The target is a DUF3558 domain-containing protein from Cryobacterium.

Target sequence: MHIRHGSLIAGALVLCLTGCATAQTDAGGPATSIPPATPTSSPATPAASATCDTVLADAEYASLATDGMDLAADTSALGSAMQAMIDAGGLACVWEKSEGDVRVWFAQVDLDAPGWDAKRAELLAAGYTEGDAPFTGTLTAPKDYDPNYTPALYHRDGVLYFASYPEFLGSVLALQ

Starting nanobody, numbered sequentially along the chain: EVQLVESGGGLVQAGGSLRLSCVASGIISSNSRMAWYRQPPGNERDWVATIFLSLTFYADSVKGRFTVSRDNAKNTLYLQMNSLEPEDTATYYCWDAGTDIWGQGTLVTVSS

Structure prediction before any mutation:
């Protein structure tokens, strides 16, 4: 029953193994991971529990499968904005088509409102532009960021999201 | 030289339908992301729909009414617009992300 705690930072933590004094698991499966319903007005910490298999709506995984887009084992960032999110402990996902060399990049990381204010100012100073698509407040990279992709970032409910093109943010389950 | 040419615009009554076409006169990658935008009179250009492989995306204002598709053999991008409303009146442009080329636009006028 090794959930994919796989990426284990081993010493995580002790997680009170049995601790929580409430063992479980078989029936509830991952009920042991207690997202500490932190008393923020933001949602609970979804980035900590999110995985590349859970961040998109089900229809989007079906579309990726139809296109032959598989999750890549090795995740190289698309530029410095994505790399910064990975360095801050965020989740990174790359889906790639085995023929045609086509990829979709995604990342998310917890970022509170003051952190977002600072990051937004940094991105605007770097030439990102704020627009309304797919969501109001989406920041889109300048056109010279990458010859094939124009990434976008969007912040909502304590989480910063990155996608290799703005419309892909609409595939994110938490943003639907 | 690559050009994108839209067609299919015109005057239509509210509740009606139109299908726009965008034909590329040159090489466009079948893996390229392509999109429709529209510019209402006196307003900024707004995103409408995008297609990338089998992935399709729509602005909230058109979801359920518009469908984007492409025919790679004909080098053509389509926008099927149903249940048209006066607020859909705009010049519609197609765009290819791989070349960053825009078409000249086709005017759609929806009258009540």

Every structure and every judgment of binding below comes from prediction rather than measurement.

## Variant 1: F57M

The starting nanobody serves as the first template. Its Phe57, in CDR2, rests against the target's Tyr165, Glu167 and Phe168, and F57M replaces this aromatic ring with a flexible thioether chain.

The predicted effect is strongly negative. The variant cannot be placed reliably on the target, so no new contacts can be assigned. Methionine probably gives up the broad packing surface of the ring without offering a good polar interaction in return.

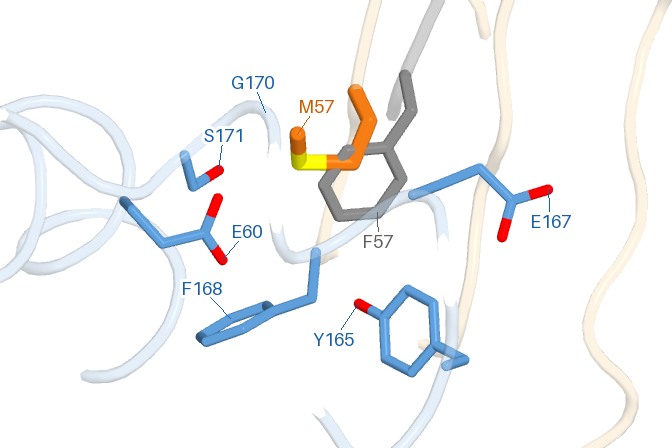
F57M is shown with the old side chain in gray, the new one in orange and target residues, including Tyr165, Glu167 and Phe168, in blue. Dashes in these pictures mark polar contacts in a single prediction; the discussion ignores those that don't recur across predictions.

## Variant 2: F57L

Again from the starting nanobody, F57L puts a branched aliphatic side chain where the ring meets the target's Tyr165, Glu167 and Phe168.

This variant is predicted to bind far worse, and its position on the target is uncertain. Together with methionine, leucine suggests that hydrophobicity alone is not enough at this site. The template keeps Phe57.

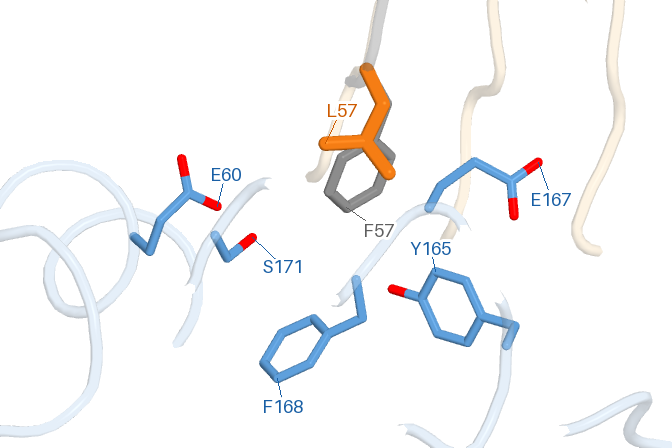
F57L is overlaid on the template's pose beside target residues Tyr165, Glu167 and Phe168.

## Variant 3: F52L

Another CDR2 phenylalanine, Phe52, lies against the target's Val102 and Tyr165. F52L makes it smaller and removes its aromatic character.

Predicted binding is about the same, and the change is not carried forward. Leu52 touches the same partners, which suggests that a nonpolar side chain of reasonable size suffices here. The same substitution can thus have very different consequences at two positions in one loop.

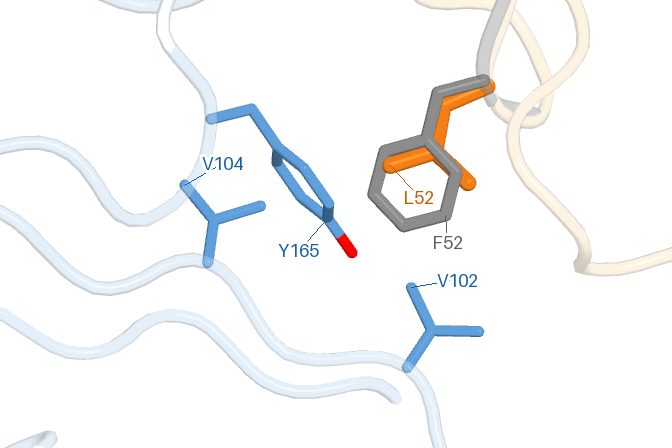
F52L is shown with target residues Val102, Val104 and Tyr165.

## Variant 4: F57Y

F57Y adds a hydroxyl to the binder ring that contacts the target's Tyr165, Glu167 and Phe168.

The predicted effect is strongly positive, and this variant becomes the template. Tyr57 retains the earlier packing, reaches the target's Glu60, and forms hydrogen bonds with Glu60 and Tyr165. Nearby, the binder's Leu55 gains a contact with the target's Leu64. The likely benefit is that the hydroxyl engages polar groups that phenylalanine cannot, while the ring continues to cover the surface.

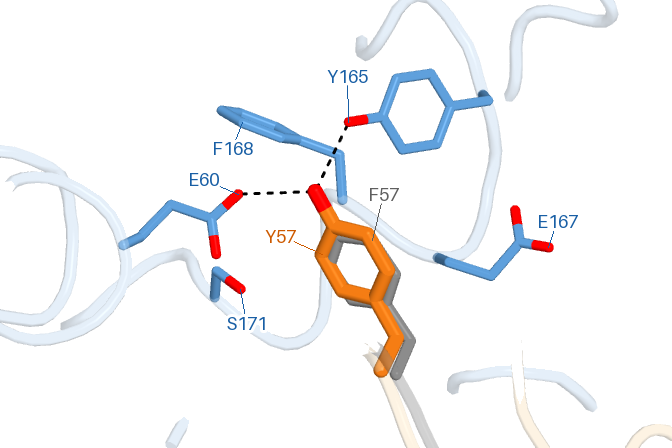
F57Y appears among target residues Glu60, Tyr165, Glu167 and Phe168.

## Variant 5: S54N

In the new template, Ser54 of CDR2 hydrogen-bonds to the target's Asp67 through both its backbone and its hydroxyl, and also to the backbone of the target's Ser63. S54N substitutes a larger polar group, an amide.

The variant is predicted to bind worse, so serine stays. Asn54 preserves the bonds to Asp67 and leans against that residue, but the bond to Ser63 is gone. The short reach of serine may be what lets it link these neighboring turns of the target helix.

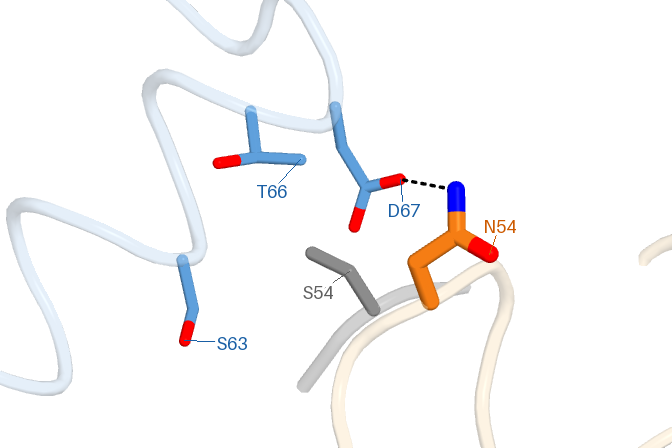
S54N is shown beside target residues Ser63, Thr66 and Asp67.

## Variant 6: L53K

Leu53, also in CDR2, sits against the target's Asp67. L53K places a long, positively charged side chain next to this acidic residue.

Predicted binding is much worse, and the template keeps leucine. No dependable model of the complex emerges, so contacts cannot explain the loss. One possibility is that lysine sacrifices the packing of leucine without bringing its charge to a useful spot. A nearby opposite charge does not guarantee a salt bridge.

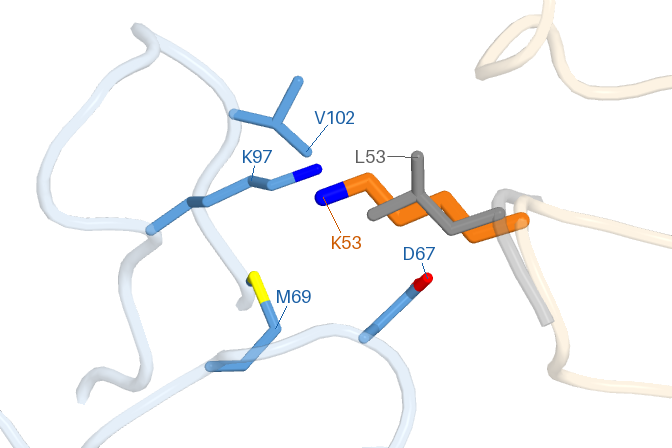
L53K is drawn with target residues Asp67, Met69, Lys97 and Val102.

## Variant 7: S54H

S54H introduces an imidazole ring, which can donate or accept hydrogen bonds, where the binder's serine links to the target's Ser63 and Asp67.

The predicted effect is negative and large, leaving the template as it is. His54 still bonds to Asp67 and now presses against it and the target's Thr66, but it loses the Ser63 backbone interaction. The added contact surface apparently cannot compensate for the close polar fit of a small residue.

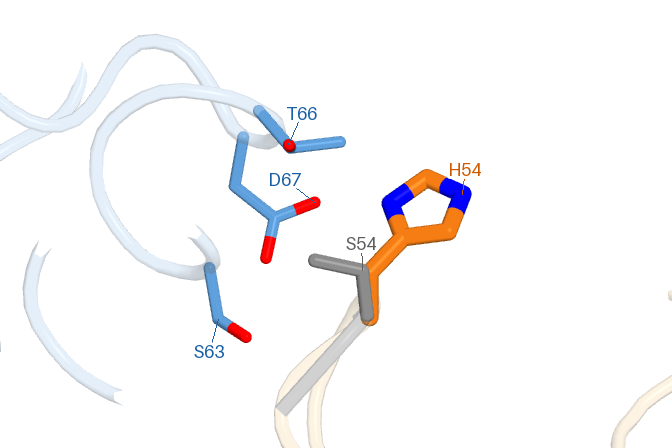
S54H is shown next to target residues Ser63, Thr66 and Asp67.

## Variant 8: L55M

Leu55 of CDR2 touches Ser63 and Leu64 on the same target helix. L55M exchanges its branched side chain for a longer, more flexible one.

This variant is predicted to bind better and becomes the template, now carrying Met55 and Tyr57. Methionine maintains the contacts of leucine and extends to the target's Glu60. Its unbranched chain probably follows the helix surface more closely.

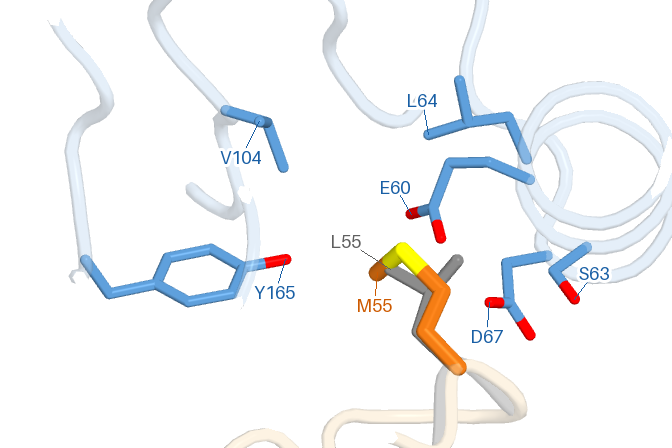
L55M is shown with nearby target residues, including Glu60, Ser63, Leu64 and Val104.

## Variant 9: S54Y

With Met55 in place, the binder's Ser54 still bonds to the target's Asp67 and the backbone of Ser63. S54Y retains a hydroxyl but mounts it on the far end of an aromatic ring.

The prediction is for far worse binding, and the change is discarded. Tyr54 lies against Asp67, but of the original hydrogen bonds it keeps only the one made by its own backbone. The nanobody also moves on the target: Met55 parts from the target's Glu60, and Tyr57 from its Phe168. Excess bulk at one site seems to pull neighboring contacts apart.

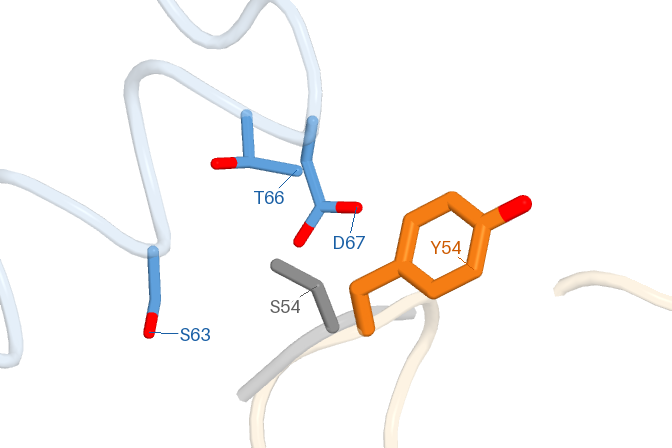
S54Y is drawn alongside target residues Ser63, Thr66 and Asp67.

## Variant 10: T50D

Thr50 of CDR2 rests against the target's Glu167 and hydrogen-bonds to it. T50D replaces the neutral side chain with a carboxylate of similar size.

The predicted effect is strongly negative, with no trustworthy bound arrangement, so Thr50 remains. A plausible explanation is that ionized aspartate cannot donate the hydrogen bond and instead repels the negative charge of Glu167.

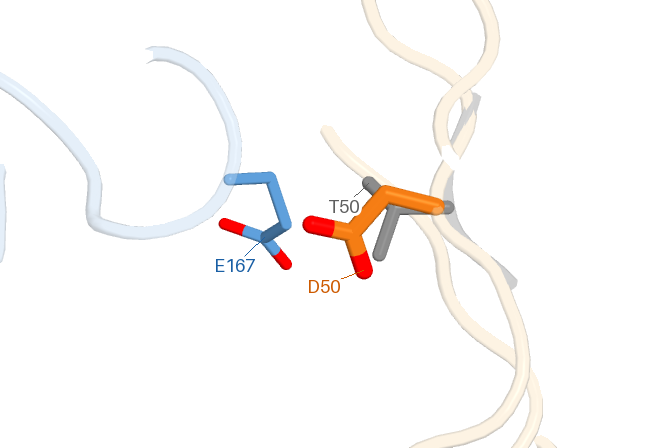
T50D is superimposed on the template's pose next to target residue Glu167.

## Variant 11: Y57M

The template's Tyr57 hydrogen-bonds to the target's Glu60 and Tyr165, and packs against these as well as Glu167 and Phe168. Y57M puts methionine in its place.

The variant is predicted to bind much worse and is set aside. As with F57M, the nanobody finds no well-defined placement. Methionine suits position 55, but at position 57 it probably lacks both useful features, a flat ring and a strong hydrogen-bonding group.

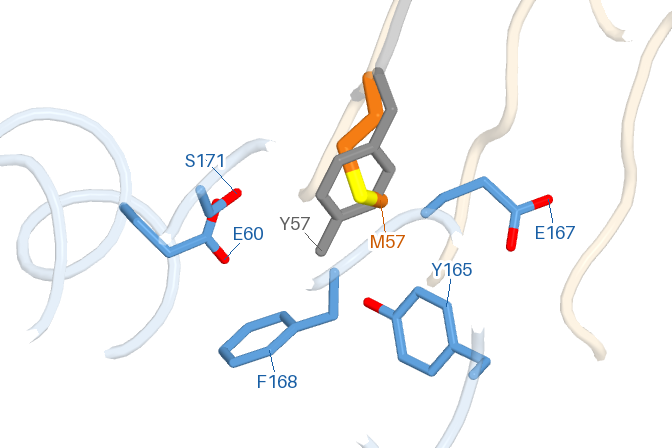
Y57M appears with target residues Glu60, Tyr165, Glu167 and Phe168.

## Variant 12: R33L

Arg33, in CDR1, lies against the target's Tyr165 and forms a salt bridge with its Glu167. R33L substitutes a shorter, uncharged side chain.

Predicted binding falls sharply, and the template retains arginine. The modelled complex is too uncertain to show new contacts. Leucine cannot pair with Glu167 and may also fall short of Tyr165, although this change alone does not reveal which loss matters more.

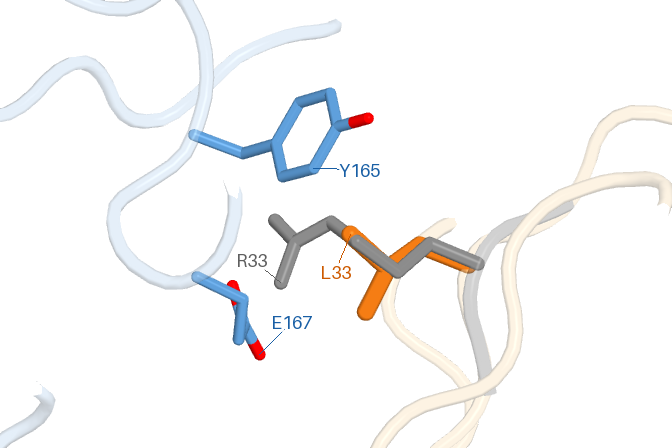
R33L is overlaid on the template's pose with target residues Tyr165 and Glu167.

## Variant 13: D100E

Asp100 of CDR3 makes a salt bridge with the target's Lys143. D100E keeps the charge and lengthens the side chain by a methylene group.

The predicted effect is essentially neutral, so Asp100 stays. Glu100 forms the same salt bridge, presumably because the flexible lysine can accommodate either length.

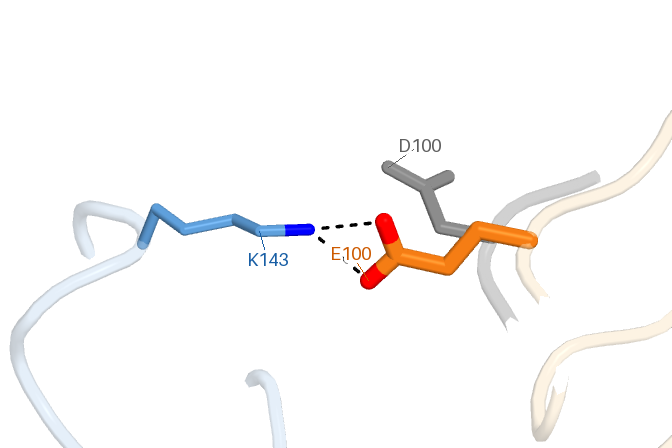
D100E is shown with target residue Lys143.

## Variant 14: L53I

L53I replaces the binder leucine that touches the target's Asp67 with its isomer, moving the branch point closer to the backbone.

This variant is predicted to bind worse and is not adopted. Ile53 still meets Asp67, but other CDR2 residues lose target partners: Ser54 its bond to the Ser63 backbone, Met55 its contact with Glu60, and Tyr57 its contact with Phe168. Branching near the backbone may alter how the whole loop sits. Taken with L53K, the result suggests that the particular shape of leucine matters.

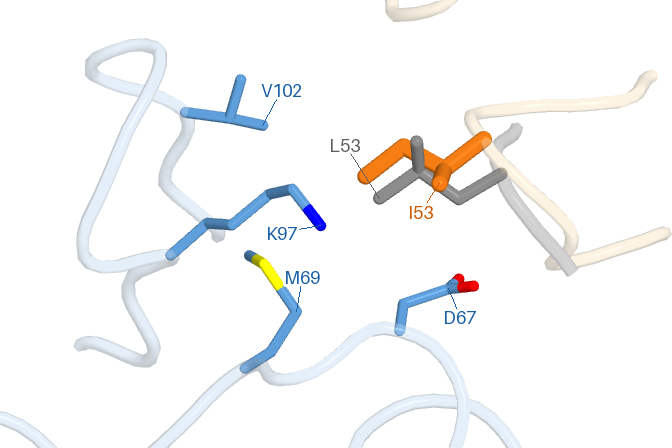
L53I is drawn among target residues Asp67, Met69, Lys97 and Val102.

## Variant 15: Y57N

Y57N replaces the binder's Tyr57 with a small amide. The outgoing tyrosine contacts the target's Glu60, Tyr165, Glu167 and Phe168, with hydrogen bonds to Glu60 and Tyr165.

The predicted effect is positive, and the template now carries Asn57 together with Met55. Asparagine nestles against the target's Glu167 and hydrogen-bonds to its backbone and to the target's Ser171. The binder's Met55 also gains a contact with the target's Val104. A ring is therefore dispensable in these models. The series suggests that position 57 rewards well-placed hydrogen bonds most, accepts aromatic packing alone, and does poorly with neither.

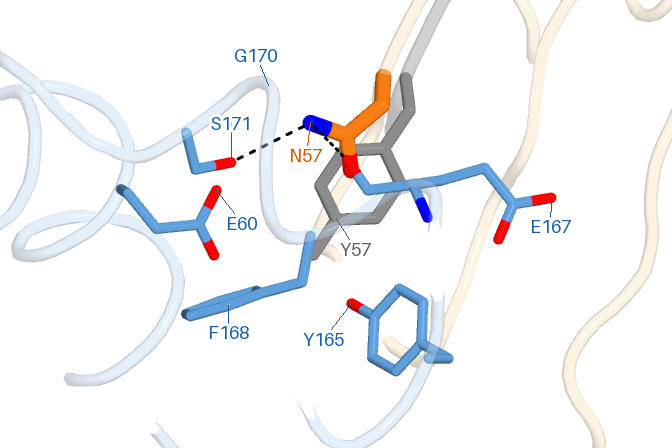
Y57N is shown with surrounding target residues, including Glu60, Tyr165, Glu167 and Ser171.

## Variant 16: T99S

Thr99 of CDR3 makes no persistent contact with the target. T99S removes its methyl group and leaves the hydroxyl.

Predicted binding is practically unchanged, and the template keeps threonine. Ser99 has no regular partner on the target either, so the methyl group probably contributes little to the interface.

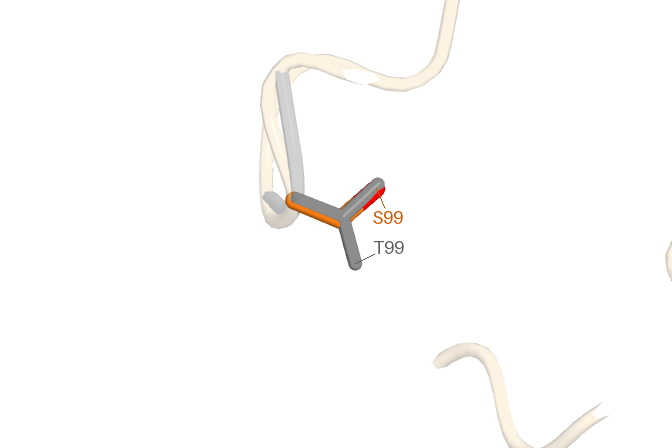
T99S is shown alone, with no target residue near enough to be drawn.

## Variant 17: S54R

The binder's Ser54 continues to link the target's Asp67 and the backbone of Ser63. S54R brings a long, positively charged side chain to this acidic site.

The variant is predicted to bind far worse, with no clear position on the target, and serine is retained. Any attraction to Asp67 is probably outweighed by the difficulty of fitting arginine. This agrees with the other changes here, since asparagine is unfavorable and the bulkier histidine and tyrosine much more so.

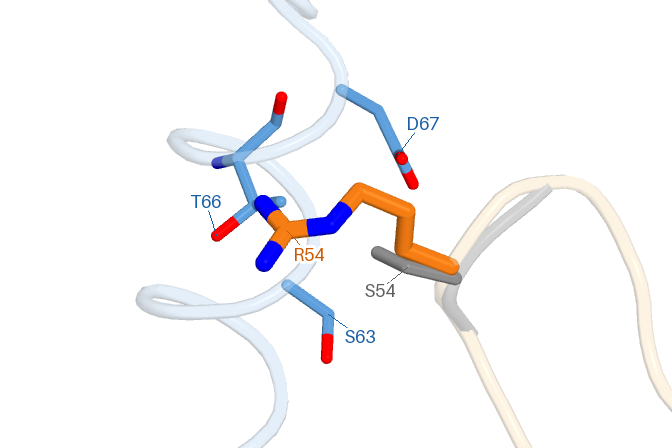
S54R is superimposed on the template's pose beside target residues Ser63, Thr66 and Asp67.

## The resulting design

The best design is variant 15, which differs from the starting nanobody by L55M and F57N, the latter reached by way of tyrosine. It is predicted to bind far better than the start, and its interface is modelled with confidence.

Final sequence: EVQLVESGGGLVQAGGSLRLSCVASGIISSNSRMAWYRQPPGNERDWVATIFLSMTNYADSVKGRFTVSRDNAKNTLYLQMNSLEPEDTATYYCWDAGTDIWGQGTLVTVSS

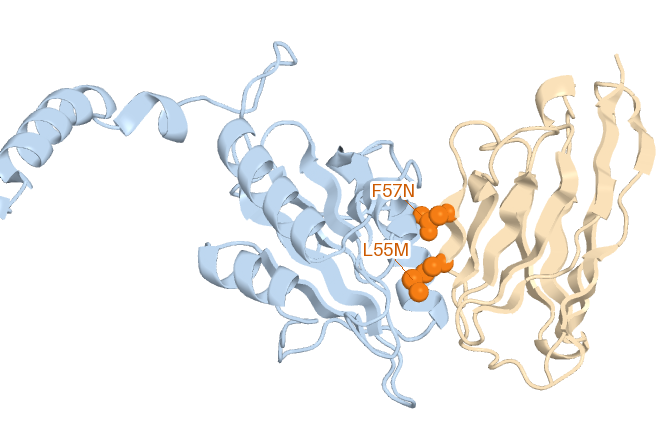
The whole final complex is shown with the target in pale blue, the binder in pale orange and the changed side chains, Met55 and Asn57, as orange spheres.

The predictions favor an interface carried mainly by CDR2, with polar partners gathered around the target's Glu167. The binder's Arg33 supplies a positive charge, Thr50 a neutral hydroxyl, and Asn57 an amide that bonds to the glutamate's backbone and to the target's Ser171. Tyrosine is the next best choice at position 57.

Along the target helix from Glu60 to Asp67, size and shape appear to count most. The models prefer leucine at binder position 53, a small serine at 54, and a flexible methionine at 55, which in the final complex touches the target's Glu60 and Val104.

Other binder sites are more tolerant. Position 52 accepts phenylalanine or leucine against the target's Val102 and Tyr165, position 100 takes either acidic residue opposite Lys143, and position 99 takes threonine or serine. The binder's Asn31 and Trp47 also touch the target, but their importance is untested.

The predictions argue against enlarging Ser54, placing an acid at 50, exchanging Arg33 for leucine, using methionine or leucine at 57, or replacing Leu53 with isoleucine. They also disfavor a long, positively charged side chain at 53 or 54, despite the nearby negative charge of the target's Asp67.